User: The target is a bacterial ABC transporter domain-containing protein.

Target sequence: MSDRPIIRVQHIVKSFGTVMAVNDVSFEVRPGDIFACLGPNGAAKTTIIKMLTTLLRPTTGALELDGLDVTTHRTEVRKRFSKIEA

Starting minibinder: MLKIEILQVFSEKTKKYFFILLVEDENGKELLVFVSKEVEKPTEERKKELVKIAKDFLKGKGRSLEV

The two are predicted to dock like this:
């Protein structure tokens, strides 16, 4: 009843000019999951997190945070984040 | 030296909090992204615990957990 995805990534593409930083990536994350990648192959994950937090827009595809599409519900998604430590 | 960013997220569906941890090395290389279990009350001790978990996972030299 409670083990649902909190993050859903569906066919996400993010390009910066001619550079494709994220190339058709799909996955789901549940609370308590680690989607770790050590080494250089992890570069896409930060870009995906920036899209989840509404700092970037995806080129194509869909991202959901807690069931909210991050492109159509940007204000609601931003309200879910608090106390950023950096 | 690692750079660790912690995002606190409130879920309206569960009325609980979870954290997203982003860990990078000093050159901006992405090492780890971690999504915590949900908790009723986000505390500084929970944040410190999550940082330790992330660091211990990295010291485990990339044990494959799930793909």
């Amino acid at each position: 009843m409670s083990d649902r995805p909190i993050i859903r990534v569906q066919h996400i593409v993010k390009s910066f000019g001619t550079v494709m930083a994220v190339n058709d990536v799909s996955f789901e994350v549940r609370p308590g999951d680690i989607f770790a990648c050590l080494g250089p192959n992890g570069a896409a994950k930060t870009t995906i997190i920036k899209m989840l937090t509404t700092l970037l827009r995806p080129t194509t595809g869909a991202l959901e945070l807690d069931g909210l599409d991050v492109t159509t519900h940007r204000t609601e998604v931003r309200k879910r984040f608090s106390k950023i430590e950096a | 030296m690692l750079k660790i960013e912690i995002l606190q997220v409130f879920s309206e569906k569960t009325k609980k909090y979870f954290f997203i941890l982003l860990v990078e090395d000093e050159n901006g290389k992405e090492l780890l992204v971690f999504v915590s279990k949900e908790v009723e009350k986000p505390t500084e001790e929970r944040k410190k615990e999550l940082v330790k978990i992330a660091k211990d996972f990295l010291k485990g030299k990339g044990r494959s957990l799930e793909v």

Expert: All structures and outcomes here are computed predictions, with no experimental check behind them.

User: What does p.Glu38Leu do to the binder?

Expert: Glu38 sits in a binder loop, against the target's Pro31. Predicted binding is essentially unchanged, so the parent sequence stays. Leucine rests on the same proline, which suggests that this contact does not need a charged side chain.

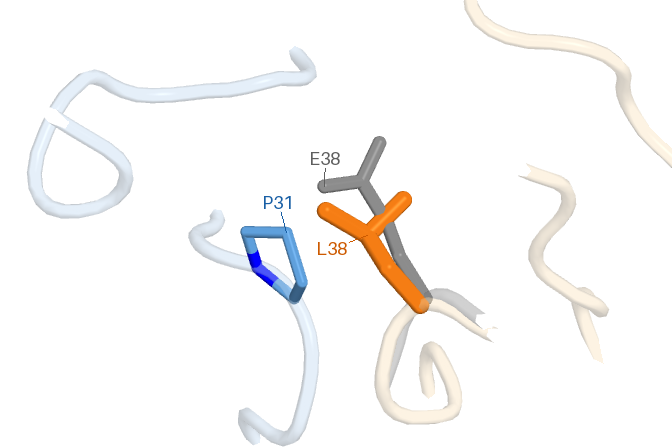
The p.Glu38Leu swap beside Pro31, with the old side chain gray, the new one orange and target residues blue. In every panel, a dashed line is a polar contact in that particular model; the discussion ignores those that don't recur across predictions.

User: What about p.Leu58Tyr?

Expert: Leu58, in the binder's helix, only grazes target Leu38. The variant comes out level in the prediction and is not kept. Tyrosine finds no stable contact with the target, so its larger ring and hydroxyl probably have little to offer here.

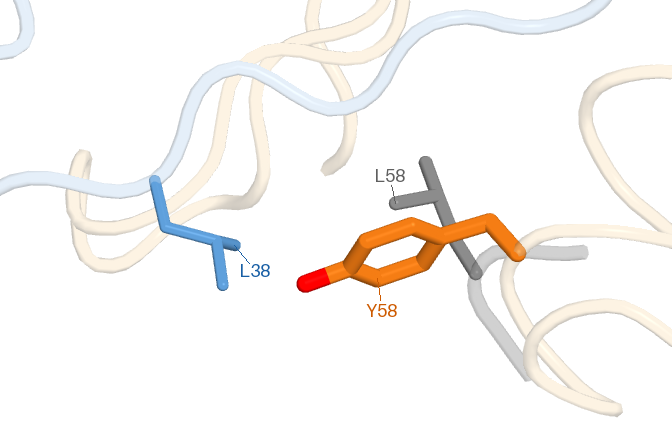
The p.Leu58Tyr swap with target Leu38.

User: And p.Val9Ile + p.Glu30Pro + p.Lys47Leu?

Expert: Val9, in the binder's first strand, contacts target Leu65, Arg80 and Phe81. Glu30, in the third strand, lies against target Gly42, Ala43, Lys45 and Thr46, hydrogen bonding to Ala43 and Thr46. Lys47, in the helix, brushes target Lys83 and Glu85.

The predicted effect is neutral, and the parent sequence stands. Ile9 keeps the Leu65 and Phe81 contacts and Leu47 reaches target Ile84, but Pro30 retains only Gly42. New hydrophobic packing may offset the lost hydrogen bonds.

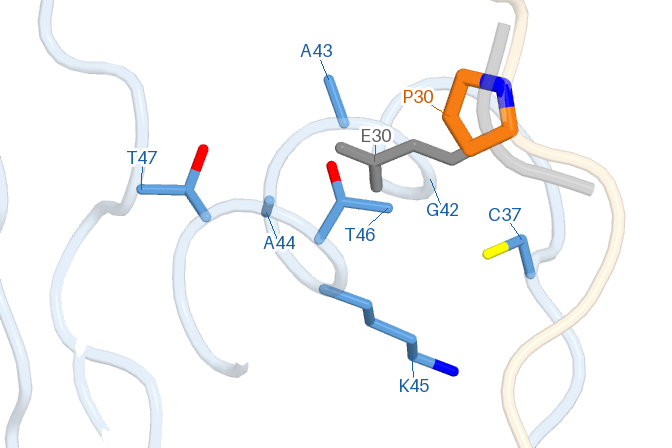
The p.Glu30Pro swap near target Gly42, Ala43, Lys45 and Thr46.

User: How does p.Glu30Leu + p.Val33Leu + p.Lys37Met fare?

Expert: Besides Glu30, with its bonds to target Ala43 and Thr46, this changes third-strand Val33, which pairs with the backbone of target Phe35 and touches Lys45 and Ile49. Loop residue Lys37 skims target Pro31 and Gly32.

The calculation shows no real preference, so none is adopted. On the target, Leu30 meets Cys37, Lys45 and Ile49, Leu33 reaches Ile7 and Val29, and Met37 settles on Pro31 and Gly32. Losses elsewhere, including binder Glu12's hydrogen bond to target Asp66, may cancel these gains.

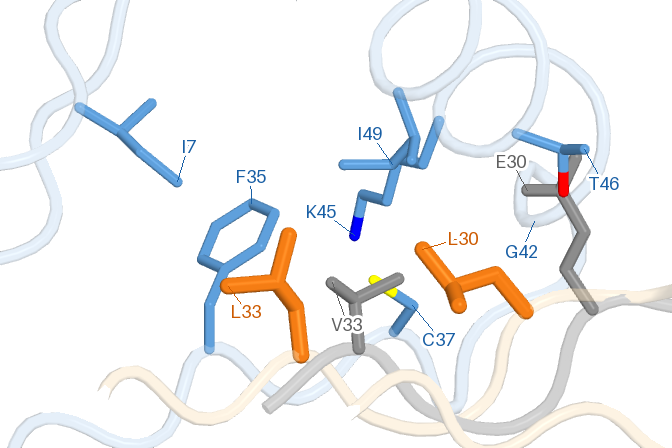
The p.Glu30Leu + p.Val33Leu swaps among target Ile7, Phe35, Cys37, Lys45 and Ile49.

User: What happens with p.Leu65Ile?

Expert: The binder's Leu65, in its fourth strand, leans on target Ile34. Predicted binding holds steady, and the parent sequence is retained. Isoleucine makes no lasting target contact, which suggests that touching Ile34 from here contributes little in this pose.

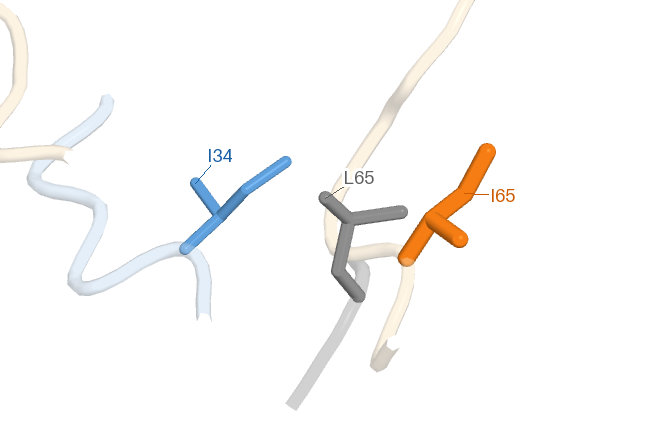
The p.Leu65Ile swap with target Ile34.

User: What about p.Leu7Phe + p.Leu32Val + p.Lys47Ser?

Expert: First-strand Leu7 rests on target Phe81 and Ile84, third-strand Leu32 touches target Ala36, and Lys47 just reaches target Lys83 and Glu85. The variant roughly ties in the prediction and is set aside.

The binder shifts, with Phe7 against target Thr53, Phe81 and Lys83, while the smaller Val32 and Ser47 make little or no contact. The interface seems to trade contacts without a net gain.

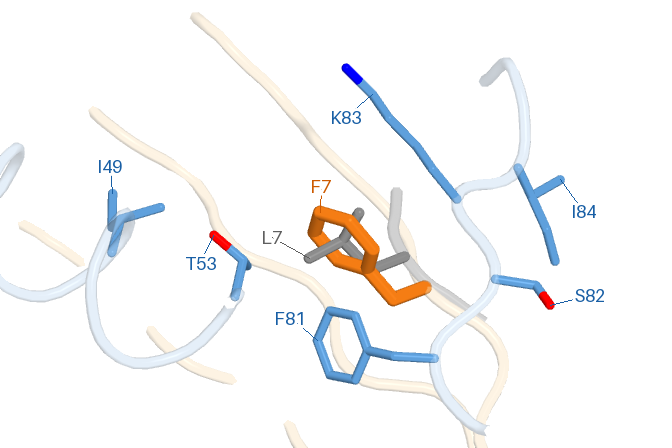
The p.Leu7Phe swap near target Thr53, Phe81, Lys83 and Ile84.

User: And p.Lys29Arg + p.Leu65Met?

Expert: Lys29, in the third strand, contacts target Pro40, and binder Leu65 contacts target Ile34. There is no appreciable change in predicted binding, so neither swap is kept. Arg29 only skirts target Leu38 and Gly39, and Met65 hardly meets Ile34. Neither position appears to anchor this pose.

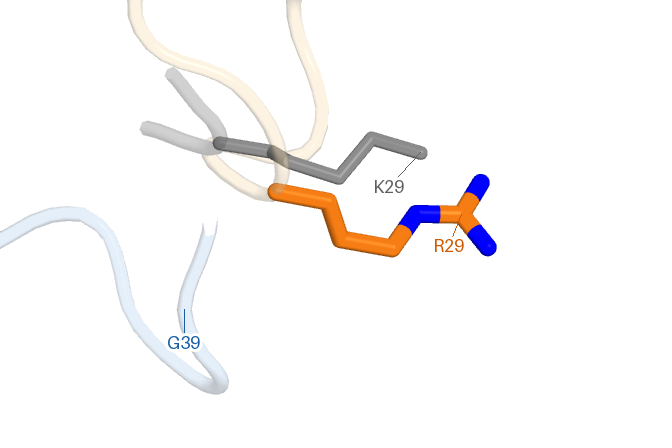
The p.Lys29Arg swap near target Gly39, with the old binder overlaid on the new pose.

User: What does p.Ile6Val + p.Glu24Arg + p.Phe34Leu do?

Expert: These all lie in binder strands. Ile6 has a backbone hydrogen bond to target Glu85, Glu24 grazes target Thr46, and Phe34 lies on target Ile34. The predicted effect is negligible, leaving the parent sequence in place.

Val6 loses the backbone bond, Arg24 stays peripheral, and Leu34 still covers Ile34. That contact apparently does not require an aromatic ring.

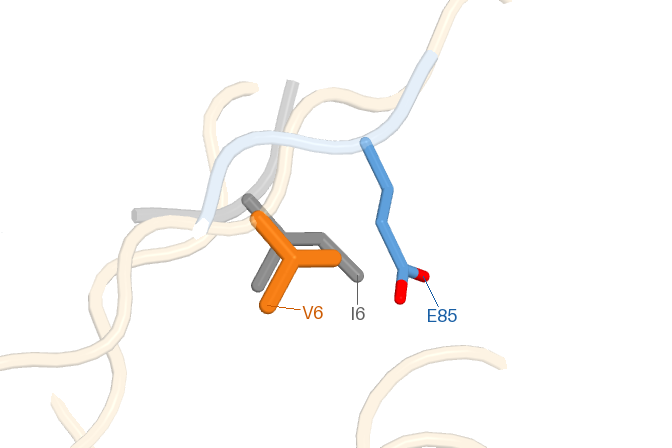
The p.Ile6Val swap beside target Glu85.

User: How about p.Lys37Arg + p.Glu38Leu + p.Ser64Thr?

Expert: Lys37 skims target Pro31 and Gly32, Glu38 rests on Pro31, and fourth-strand Ser64 has no stable target contact. The combination is predicted to boost binding greatly and becomes the parent sequence.

The pose shifts. Thr64 packs against target Leu38, while the binder's Arg37 and Leu38 make only light contacts. Binder Glu5 gains a salt bridge to target Lys83, and binder Ile6 switches its backbone partner from Glu85 to Ile84. Threonine suits strands and adds a methyl group, so it may help seat the fourth strand. Still, no single swap can take the credit, and p.Glu38Leu alone is neutral.

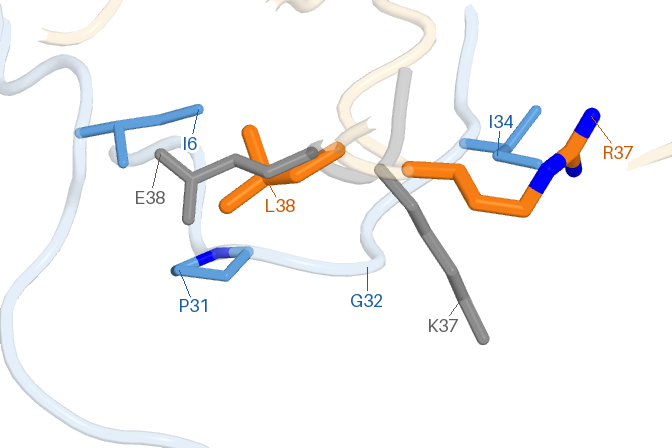
The p.Lys37Arg + p.Glu38Leu swaps near target Pro31, Gly32 and Ile34.

User: What happens with p.Glu66Asn?

Expert: Glu66, in the fourth strand, lightly touches target Leu38. The swap is predicted to impair binding and is dropped. Asn66 has no steady contact, but so small a change does not explain the result. Asparagine's low preference for strands might contribute.

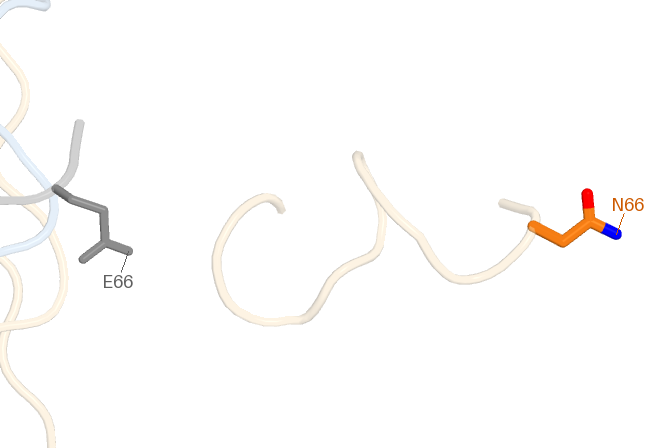
The p.Glu66Asn swap, with the old binder overlaid on the new pose.

User: And p.Lys13Ile + p.Phe18Met + p.Arg63Trp?

Expert: Loop residue Lys13 bonds through its backbone to target Asp66 and sits near the like-charged Arg4. Second-strand Phe18 covers target Ile6 and Ile7. Arg63, in another loop, forms a salt bridge with target Asp33, touches Phe35 and pairs with the backbone of Ala36.

This variant comes out far behind in the prediction and is discarded. Ile13 and Met18 preserve the main contacts of their predecessors, whereas Trp63 loses its hold entirely. Removing the arginine is the likeliest cause, although that swap is not tested alone.

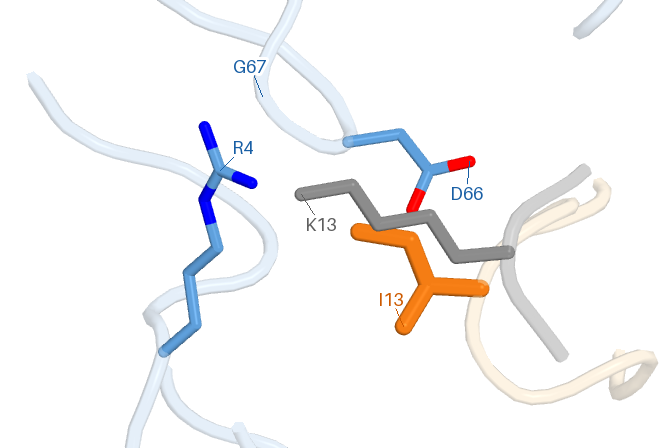
The p.Lys13Ile swap with target Arg4, Asp66 and Gly67.

User: What about p.Val67Lys?

Expert: Val67, the binder's last residue, nestles against target Val25 and Cys37 and pairs with the backbone of Leu38. The swap is strongly disfavored by the calculation, so valine stays. Lys67 keeps none of these contacts, and binder Phe34 also loses target Cys37. A long, charged side chain probably cannot settle on this nonpolar patch.

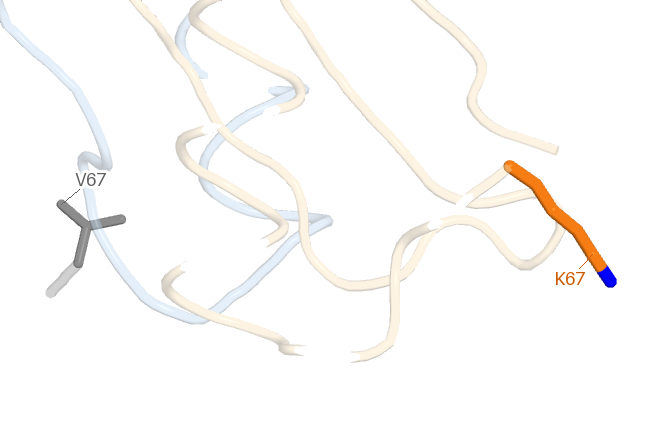
The p.Val67Lys swap, with the old binder superimposed on the new pose.

User: How does p.Ser36Gly fare?

Expert: Ser36, in the loop after the third strand, makes backbone hydrogen bonds with target Gly32 and Asp33 and presses against Asp33. The predicted effect is positive, and the swap joins the parent sequence.

Gly36 keeps the backbone bonds, and binder Leu38 now rests on target Pro31. Glycine allows backbone angles that other residues resist, which may let the loop fit with less strain.

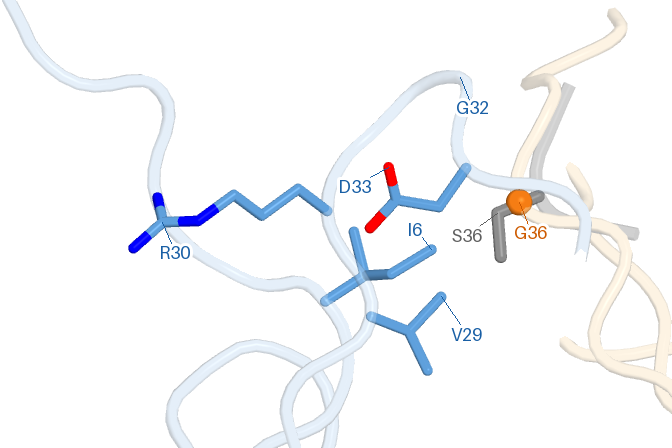
The p.Ser36Gly swap near target Val29, Arg30, Gly32 and Asp33.

User: What does p.Phe34Trp + p.Pro42Phe do?

Expert: In the current pose, Phe34 sits among target Ile7, Phe27, Val29, Phe35, Cys37 and Leu52, and pairs with the backbone of Phe35. Loop residue Pro42 has no steady target contact. Together the swaps are predicted to improve binding, and both are carried forward.

Trp34 keeps the same partners, and Phe42 reaches target Ile84. The larger indole may fill the hydrophobic pocket more fully, the added phenyl ring may extend the interface, or both may help.

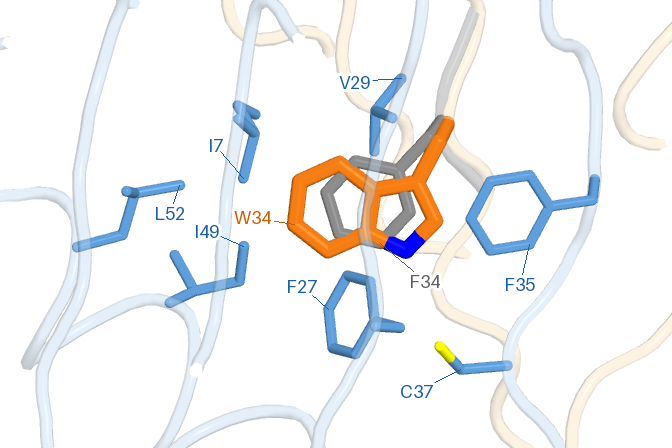
The p.Phe34Trp swap among target Ile7, Phe27, Val29, Phe35, Cys37 and Leu52.

User: And p.Ile4Leu + p.Leu65Glu?

Expert: First-strand Ile4 brushes target Ala86. Binder Leu65 now lies on target Phe27 and Phe35, with backbone bonds to Ala36 and Leu38. The pair is predicted to diminish binding and is not adopted.

Leu4 packs against Ala86, and Glu65 keeps the backbone bonds and Phe35 but loses Phe27. Placing a charge against aromatic rings is a plausible cost. The neutral isoleucine and methionine variants keep this position nonpolar, and they belong to the earlier pose.

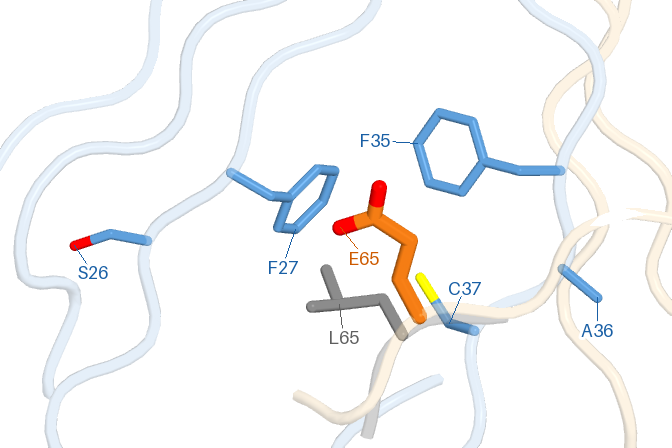
The p.Leu65Glu swap beside target Phe27, Phe35 and Ala36.

User: What about p.Leu22Ile + p.Leu32Phe?

Expert: Second-strand Leu22 grazes target Ile49. Leu32 contacts target Lys45 and Ile49 and pairs with the backbone of Cys37. The predicted effect is strongly negative, so the parent sequence stands.

Ile22 remains marginal, Phe32 keeps leucine's contacts and adds target Thr46, and binder Leu31 slips off target Leu38. These changes do not account for so large a drop, though the bulkier ring may crowd the site.

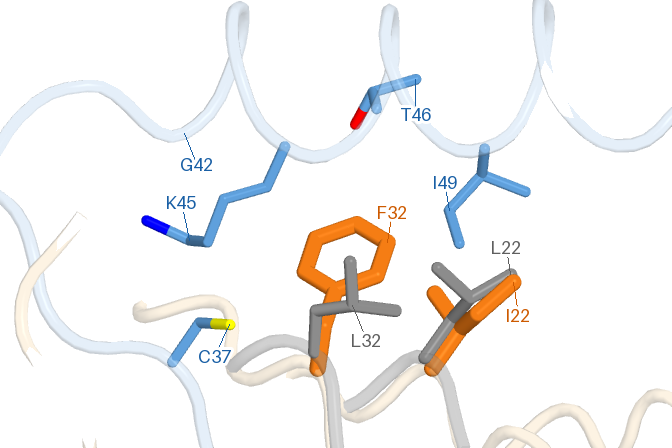
The p.Leu22Ile + p.Leu32Phe swaps near target Cys37, Lys45, Thr46 and Ile49.

User: Which design is best overall?

Expert: It carries p.Phe34Trp + p.Ser36Gly + p.Lys37Arg + p.Glu38Leu + p.Pro42Phe + p.Ser64Thr. It comes out far ahead of the starting design in the prediction, with a confidently modelled interface.

Final sequence: MLKIEILQVFSEKTKKYFFILLVEDENGKELLVWVGRLVEKFTEERKKELVKIAKDFLKGKGRTLEV

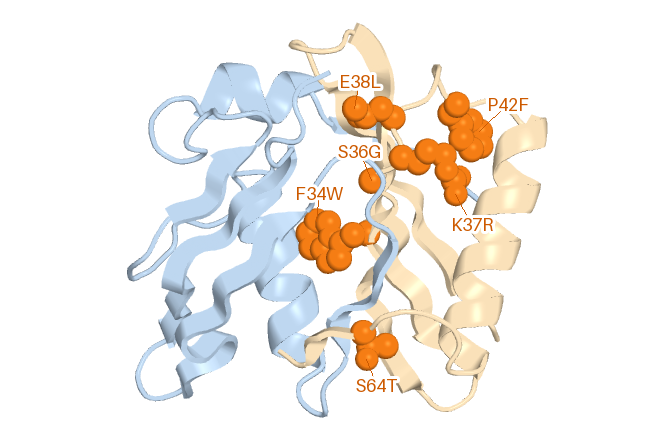
The final complex, with the target pale blue, the binder pale orange and side chains that differ from the start as orange spheres.

User: What does this target want from a binder?

Expert: The predictions favor backbone pairing along the target's strands, supported by hydrophobic side chains. Binder Ile6, Gln8 and Phe10 pair with target Ile84, Ser82 and Arg80. Binder Leu32 and Trp34 pair with target Cys37 and Phe35, while binder Arg63, Leu65 and Val67 run along target Ala36 and Leu38.

Among binder side chains, they favor a large aromatic at position 34, glycine at 36, and nonpolar residues at 65 and 67, facing target Phe27 and Val25 respectively. Salt bridges from binder Arg63 to target Asp33 and from binder Glu5 to target Lys83 complement that packing. The binder's Thr64 and Phe42 add contacts too, though each is favored only as part of a combination.

In this pose, the predictions argue against lysine at 67 and asparagine at 66. Less certainly, because other swaps accompany them, they also disfavor glutamate at 65, tryptophan at 63 and phenylalanine at 32.